Engineer: The target is a DUF2383 domain-containing protein from Bacteroidota.

Target sequence: MDQELEKKLNAIVMICIDGNKGYATAAENISHTDLQTLFNRLSQQRKLFIEELKQDARSVGITLNDDGSVEGFFHRTWLSTKAFFSTQTLESVIESSLTGEEKAIEVYTETISEDIPSFIKERLINQLALIKVALNQLNNLK

Starting minibinder: SPSELLAGNYWIFALMANSPPESLEPEQREVRRLFLDYEALKDRDPEAEERFDRDARAVYRRAQ

Predicted starting complex, target first:
Amino acid sequence: MDQELEKKLNAIVMICIDGNKGYATAAENISHTDLQTLFNRLSQQRKLFIEELKQDARSVGITLNDDGSVEGFFHRTWLSTKAFFSTQTLESVIESSLTGEEKAIEVYTETISEDIPSFIKERLINQLALIKVALNQLNNLK
Amino acid sequence: SPSELLAGNYWIFALMANSPPESLEPEQREVRRLFLDYEALKDRDPEAEERFDRDARAVYRRAQ
Repeated sequence: MDQELEKKLNAIVMICIDGNKGYATAAENISHTDLQTLFNRLSQQRKLFIEELKQDARSVGITLNDDGSVEGFFHRTWLSTKAFFSTQTLESVIESSLTGEEKAIEVYTETISEDIPSFIKERLINQLALIKVALNQLNNLK
Repeated sequence: SPSELLAGNYWIFALMANSPPESLEPEQREVRRLFLDYEALKDRDPEAEERFDRDARAVYRRAQ
């Protein structure tokens, strides 16, 4: 139970880290002010999700690892260059955001269906509802 | 687990997939191809995720 729960929560946290970094990097490199504001807000939302999940995990004796990983290497190599973003269209950035949110919905939905502590399940249900709002906002922009 | 790479980098892989290949560096272009293959097979090939993880990590190591 604890090992399986830890694996599930780590997967959720990794999806939130992806969104936090992806939206922050996009916001830094896009000149569209209204979209930049939305991306910064979504980035901060995912950061809050990470902190909530770390606190929930600690309450059941699990320390989630959100520090340096192979994930960090890929982000530093590929997200940090202004040149990369200068070749991206607004449409491709929005489509990438949709792809990421759809993956997050898949992972959250699967985890909620598992046998996990009810207070964590309620947390994930609330976070998922906000992710679905974000998906709808992004769909309205394409 | 093999899914950590995908879960933590899905946004950037999707962005590479949505980009013209000529806008990417050679290593990015290779990972783009690997991700597109993964996306095409993920629902019917249970090894697609592990294969992506292995091969994408190999590209990253070569680009160091």

Every structure and effect here is predicted, and nothing comes from measurement. What do binder substitutions N9→R and V31→W do?

Analyst: The predicted effect is about neutral, so the starting design remains the running best. R9 keeps target F74 but loses E71, and W31 gives up valine's contact with target W78. The pose shifts, trading some contacts for others.

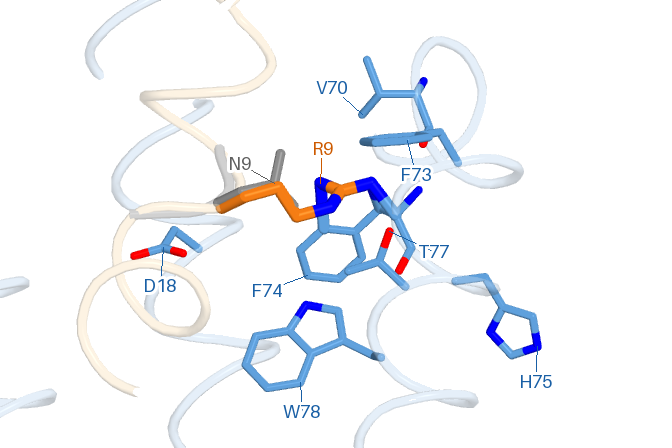
N9→R near target F74 and H75, with the old side chain gray, the new one orange and target residues blue. Dashes in these pictures mark polar contacts in a single prediction; the discussion ignores those that don't recur across predictions.

Engineer: What about G8→D?

Analyst: Predicted binding is weaker. The glycine backbone hydrogen-bonds to target H75, whereas the variant cannot be placed reliably. Aspartate may crowd this spot or repel nearby target D18.

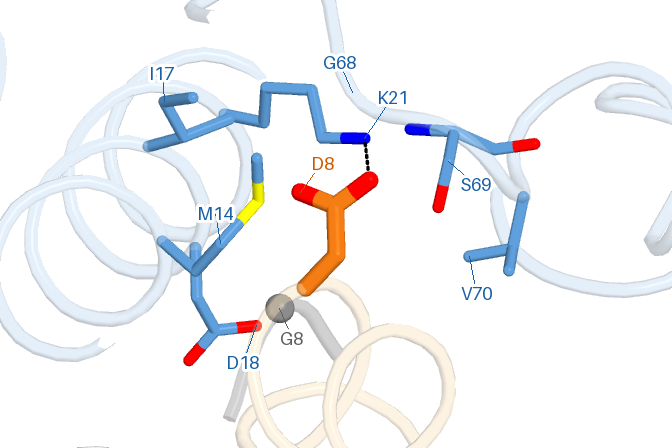
G8→D with target M14, D18 and K21.

Engineer: And W11→R, F13→P, L24→G and Y60→W together?

Analyst: The calculation strongly disfavors them. The original residues touch a largely nonpolar surface, including target F73, F74, F84 and V93, and no dependable pose remains. Proline may disrupt the first helix, though its effect is not isolated.

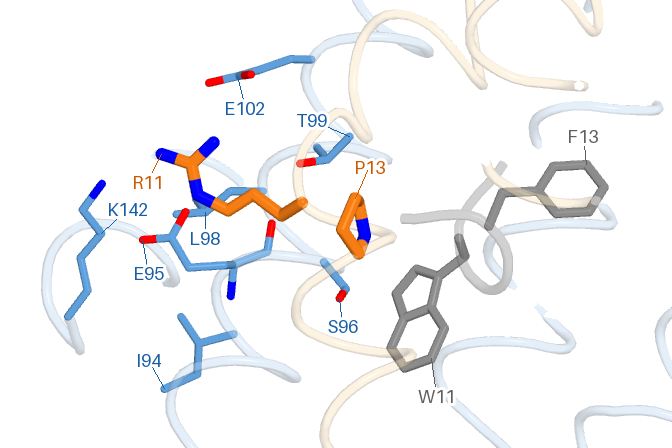
W11→R and F13→P laid onto the earlier pose, near target S96 and T99.

Engineer: How do N18→R and K42→R fare?

Analyst: The predicted effect is positive, and this becomes the running best. Position 18 exchanges target S92 and a hydrogen bond to S96 for contact with E95. R42, unlike the lysine, forms a salt bridge with target E106, despite the like charge of K103 nearby. Reaching these acidic residues plausibly helps, but either substitution could be responsible.

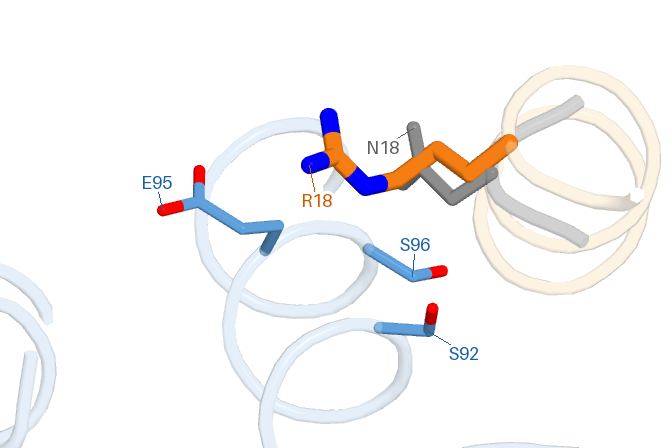
N18→R with target S92, E95 and S96.

Engineer: On that background, what does Q28→N do?

Analyst: It is predicted to be tolerated, with little change, and is not kept. Glutamine only grazes target T77 and W78, and the shorter asparagine grazes T77, so little seems at stake.

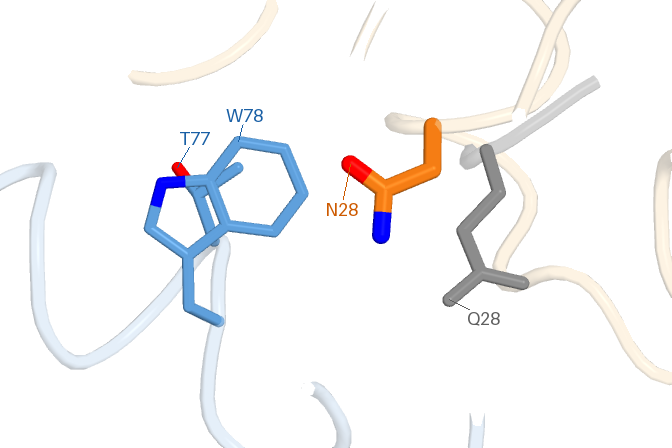
Q28→N beside target T77 and W78.

Engineer: What happens with N9→V and M16→S?

Analyst: Predicted binding is much weaker, and the pose becomes uncertain. N9 has only glancing contacts, but M16 lies against target W78 and F84. Small, polar serine probably covers those rings poorly, although valine may contribute too.

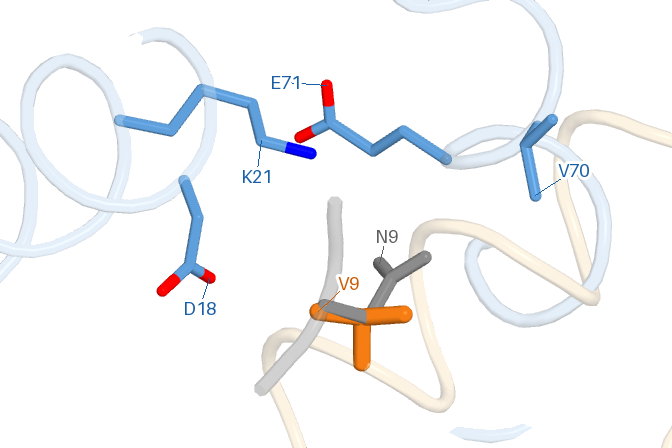
N9→V laid onto the earlier pose, near target D18, K21 and E71.

Engineer: And L5→K, R18→K, S19→D and A63→V?

Analyst: The predicted effect is strongly negative, with no trustworthy placement. In the running best, L5 meets target F74, R18 meets target E95, and S19 hydrogen-bonds to target Q88. A charge against the F74 ring is one possible cause.

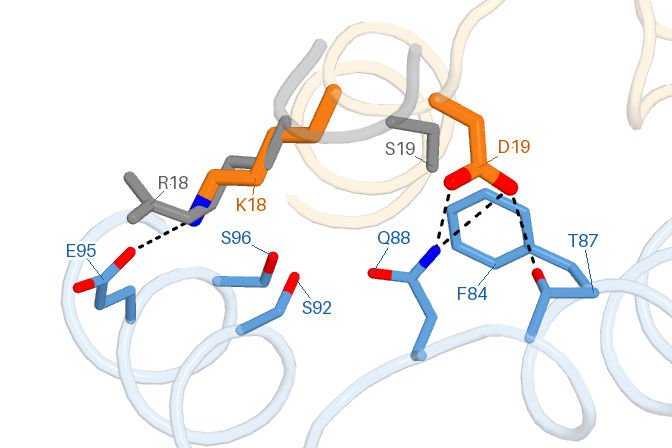
R18→K and S19→D with target Q88 and E95.

Engineer: What about Y10→R, M16→E, R18→A and R57→K?

Analyst: This set is predicted to be highly damaging, leaving the binding mode unresolved. Y10 rests on target T99 and K103, where arginine could meet repulsion, while E16 puts a charge where methionine touches target W78 and F84.

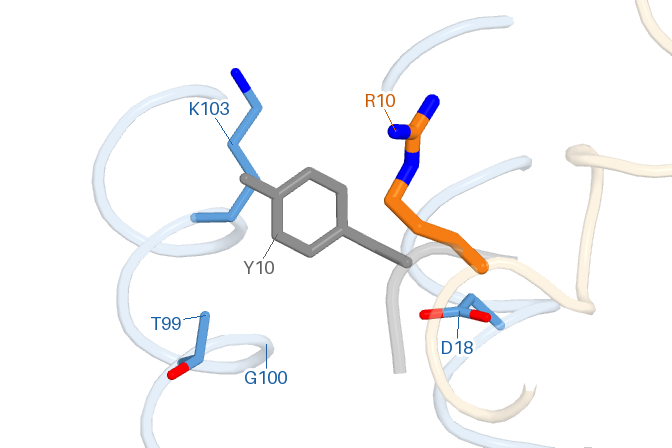
Y10→R with target D18, T99 and K103.

Engineer: How do E4→D and W11→Y compare?

Analyst: They are disfavored by the calculation, and the pose shifts. The shorter D4 hardly reaches target M14. Tyrosine retains target G22 and F85 but loses tryptophan's contacts with A26 and V93 and its hydrogen bonds to S96 and S97. Either substitution could explain the decline.

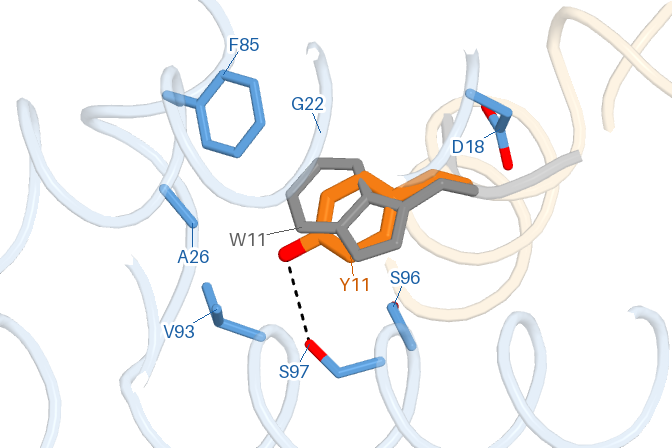
W11→Y among target G22, F85, V93 and S97.

Engineer: And W11→T alone?

Analyst: Predicted binding is stronger, so T11 joins the running best. Threonine surrenders tryptophan's broad packing, but keeps the backbone hydrogen bond to target D18, adds a side-chain bond to it, and touches target S96. A well-placed hydroxyl appears to be worth more here than bulk.

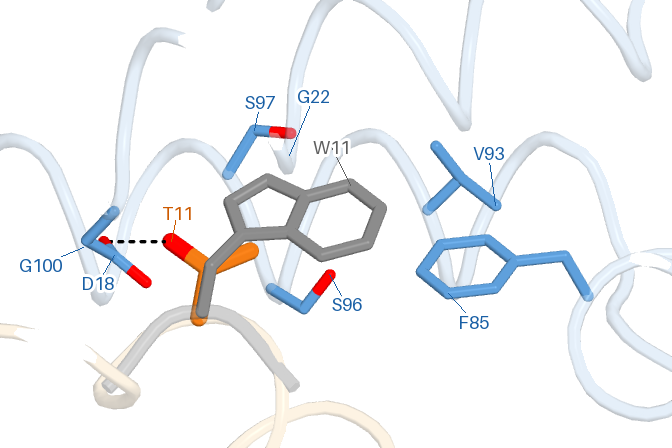
W11→T with target D18 and S96.

Engineer: What does L5→F do?

Analyst: Its predicted effect is negative. Both side chains sit against target F74, so the contacts do not explain the difference.

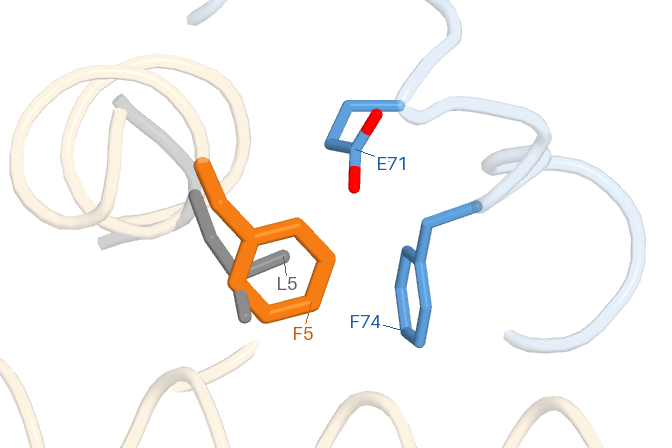
L5→F beside target E71 and F74.

Engineer: What about E4→L, L5→F, I12→L and M16→I?

Analyst: The combination is predicted to be advantageous, and all four are carried forward. L4 extends from target M14 to N10 and A11, and F5 adds a backbone hydrogen bond to target E71. L12 keeps target L79 while trading F85 for F74 and H75, and I16 adds target L79 to F84. Binder R18 and Q28 also gain hydrogen bonds. A better nonpolar fit seems likely, but no single substitution earns the credit, and F5 alone is disfavored.

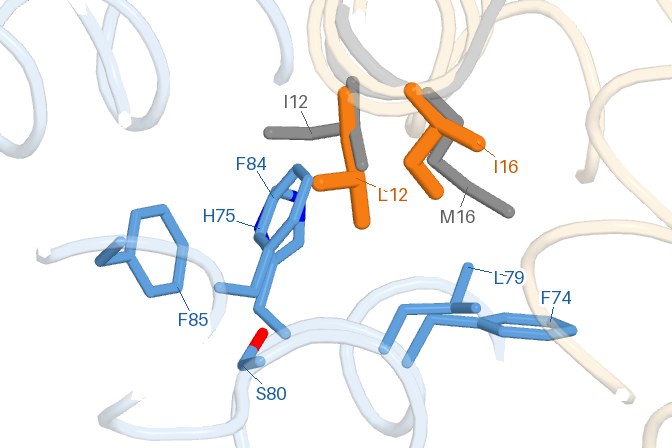
I12→L and M16→I with target F74, H75, L79 and F84.

Engineer: From there, how do N9→D and F13→L fare?

Analyst: Predicted binding is far weaker. N9's hydrogen bond to the target E71 backbone disappears, as does F13's contact with target L79, and both new residues touch target F74 instead. Aspartate lacks asparagine's amide donor, which may account for part of the loss.

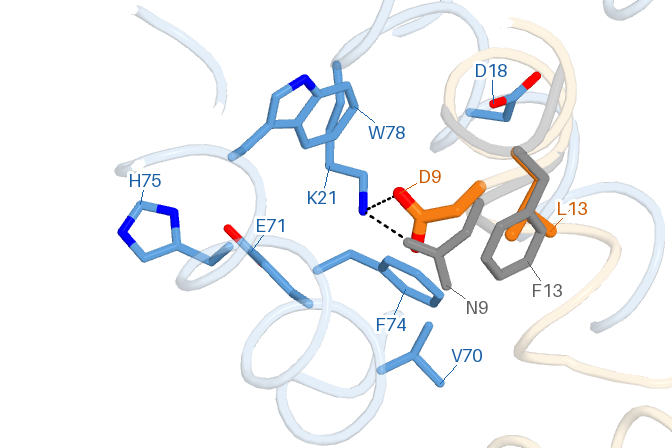
N9→D and F13→L near target E71 and F74.

Engineer: And F5→L, N9→F, L41→N and Y60→R?

Analyst: The calculation disfavors this variant. Positions 5 and 9 lose their hydrogen bonds to target E71. R60 gains hydrogen bonds to target F73 and T77, but abandons F74 and W78 and approaches positively charged R76. Position 41 has no lasting contact either way. The new interactions apparently fail to repay those lost.

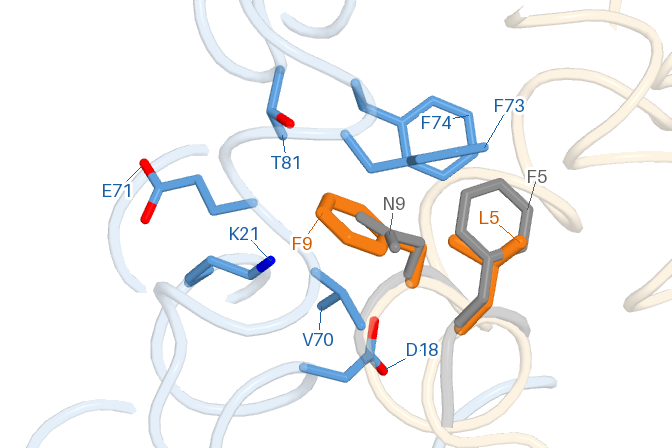
N9→F and F5→L with target V70, E71, F73 and F74.

Engineer: What follows from F5→N, L12→Y, F13→W and E27→F?

Analyst: The predicted effect is sharply negative, and no reliable pose emerges. The replaced residues cover target F74, H75, W78 and L79. Larger rings at 12 and 13 may overfill that region, while N5 removes nonpolar surface.

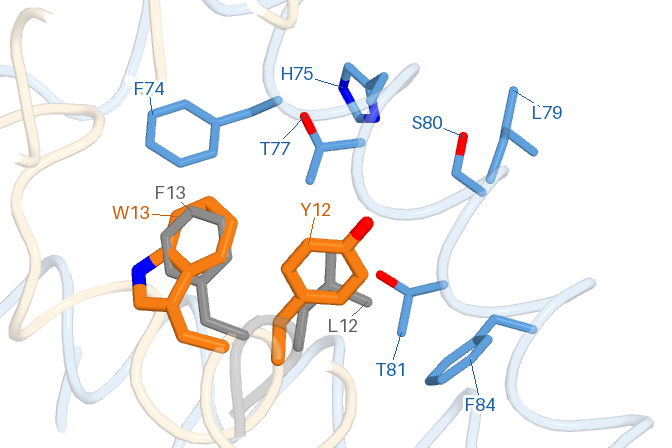
L12→Y and F13→W near target F74, H75 and L79.

Engineer: What about G8→R and L24→D?

Analyst: They are predicted to be very damaging, and the binder's position becomes unclear. G8 skims target M14 and D18, perhaps leaving no room for arginine. D24 also puts a charge where leucine meets target F84.

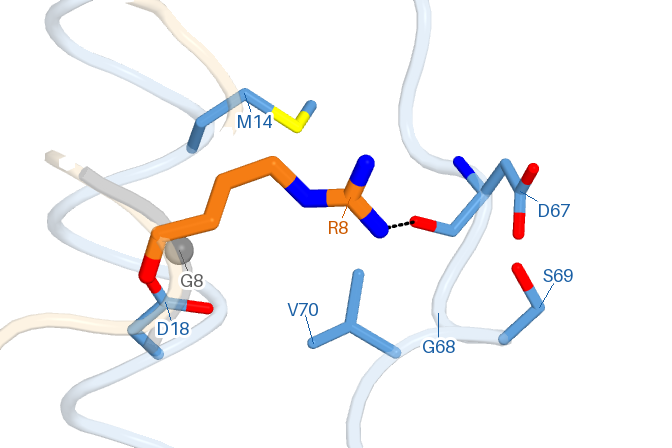
G8→R with target M14 and D18.

Engineer: And A7→M, L12→H, R42→S and A63→V?

Analyst: This variant is heavily disfavored by the calculation and has no settled pose. The alanines fit against target I15 and W78, where larger groups might clash. Histidine makes position 12 more polar, and serine cannot form the salt bridge to target E106. These possible causes cannot be separated.

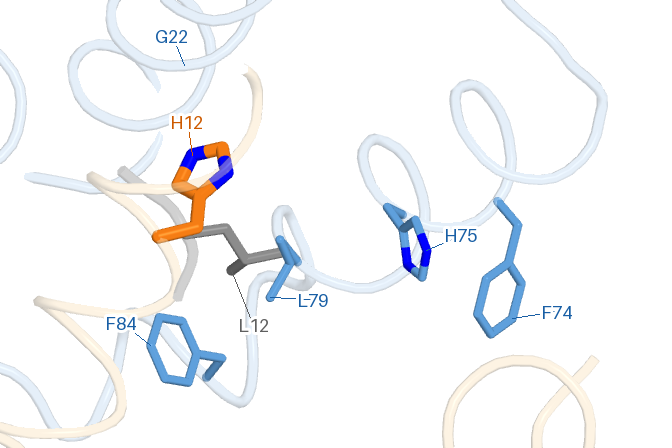
L12→H with target F74, H75 and L79.

Engineer: What does I16→E do by itself?

Analyst: Predicted binding is much weaker, without a credible pose. Isoleucine nestles against target L79 and F84, which offer a carboxylate no partner. A need for nonpolar contact here would also fit the earlier variants containing S16 or E16.

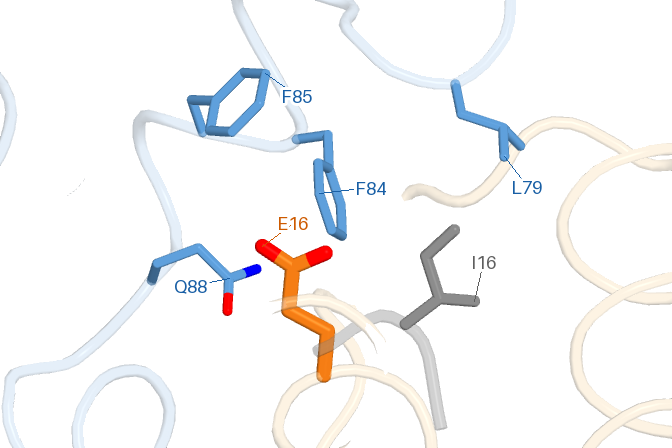
I16→E laid onto the earlier pose, beside target L79 and F84.

Engineer: How about L12→Y and E27→K?

Analyst: The predicted effect is strongly negative. Y12 touches target T77 in place of F74, H75 and L79, while K27 loses glutamate's contact with target W78. Binder I16 and Q28 also let go of target L79, suggesting that the pair disturbs the whole patch.

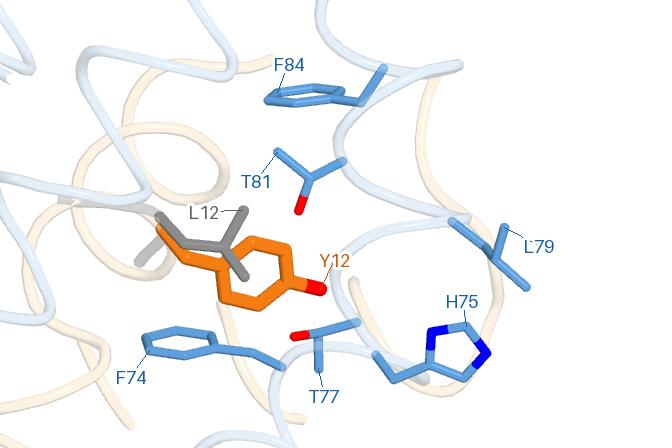
L12→Y with target F74, H75, T77 and L79.

Engineer: Which design is best overall?

Analyst: The one carrying E4→L, L5→F, W11→T, I12→L, M16→I, N18→R and K42→R. Its predicted binding is far stronger than the starting design's, and its interface is modelled with confidence.

Final sequence: SPSLFLAGNYTLFALIARSPPESLEPEQREVRRLFLDYEALRDRDPEAEERFDRDARAVYRRAQ

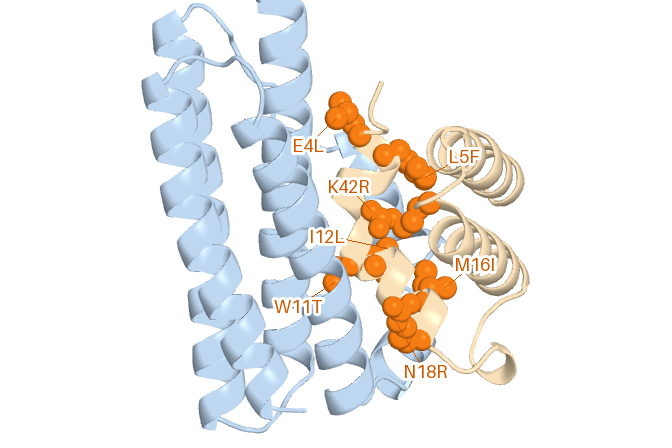
The final complex, with the target pale blue, the binder pale orange and side chains that differ from the start as orange spheres.

Engineer: So what does this target want from a binder?

Analyst: The predictions favor a first helix with a mostly nonpolar face: L4 against target M14, and L12, F13, L15 and I16 across the target's F74, L79 and F84 patch. Binder Y60 adds aromatic contact with target F73, F74 and W78.

They also favor polar groups with specific partners: small T11 with target D18, the N9 amide with the target E71 backbone, R18 with target T99, and R42 with target E106.

Single substitutions argue against acidic residues at binder positions 8 and 16, and for threonine over tryptophan at 11. With less certainty, since the substitutions come in groups, the predictions favor keeping G8 small, preserving N9, and avoiding tyrosine or histidine at 12 and proline within the first helix.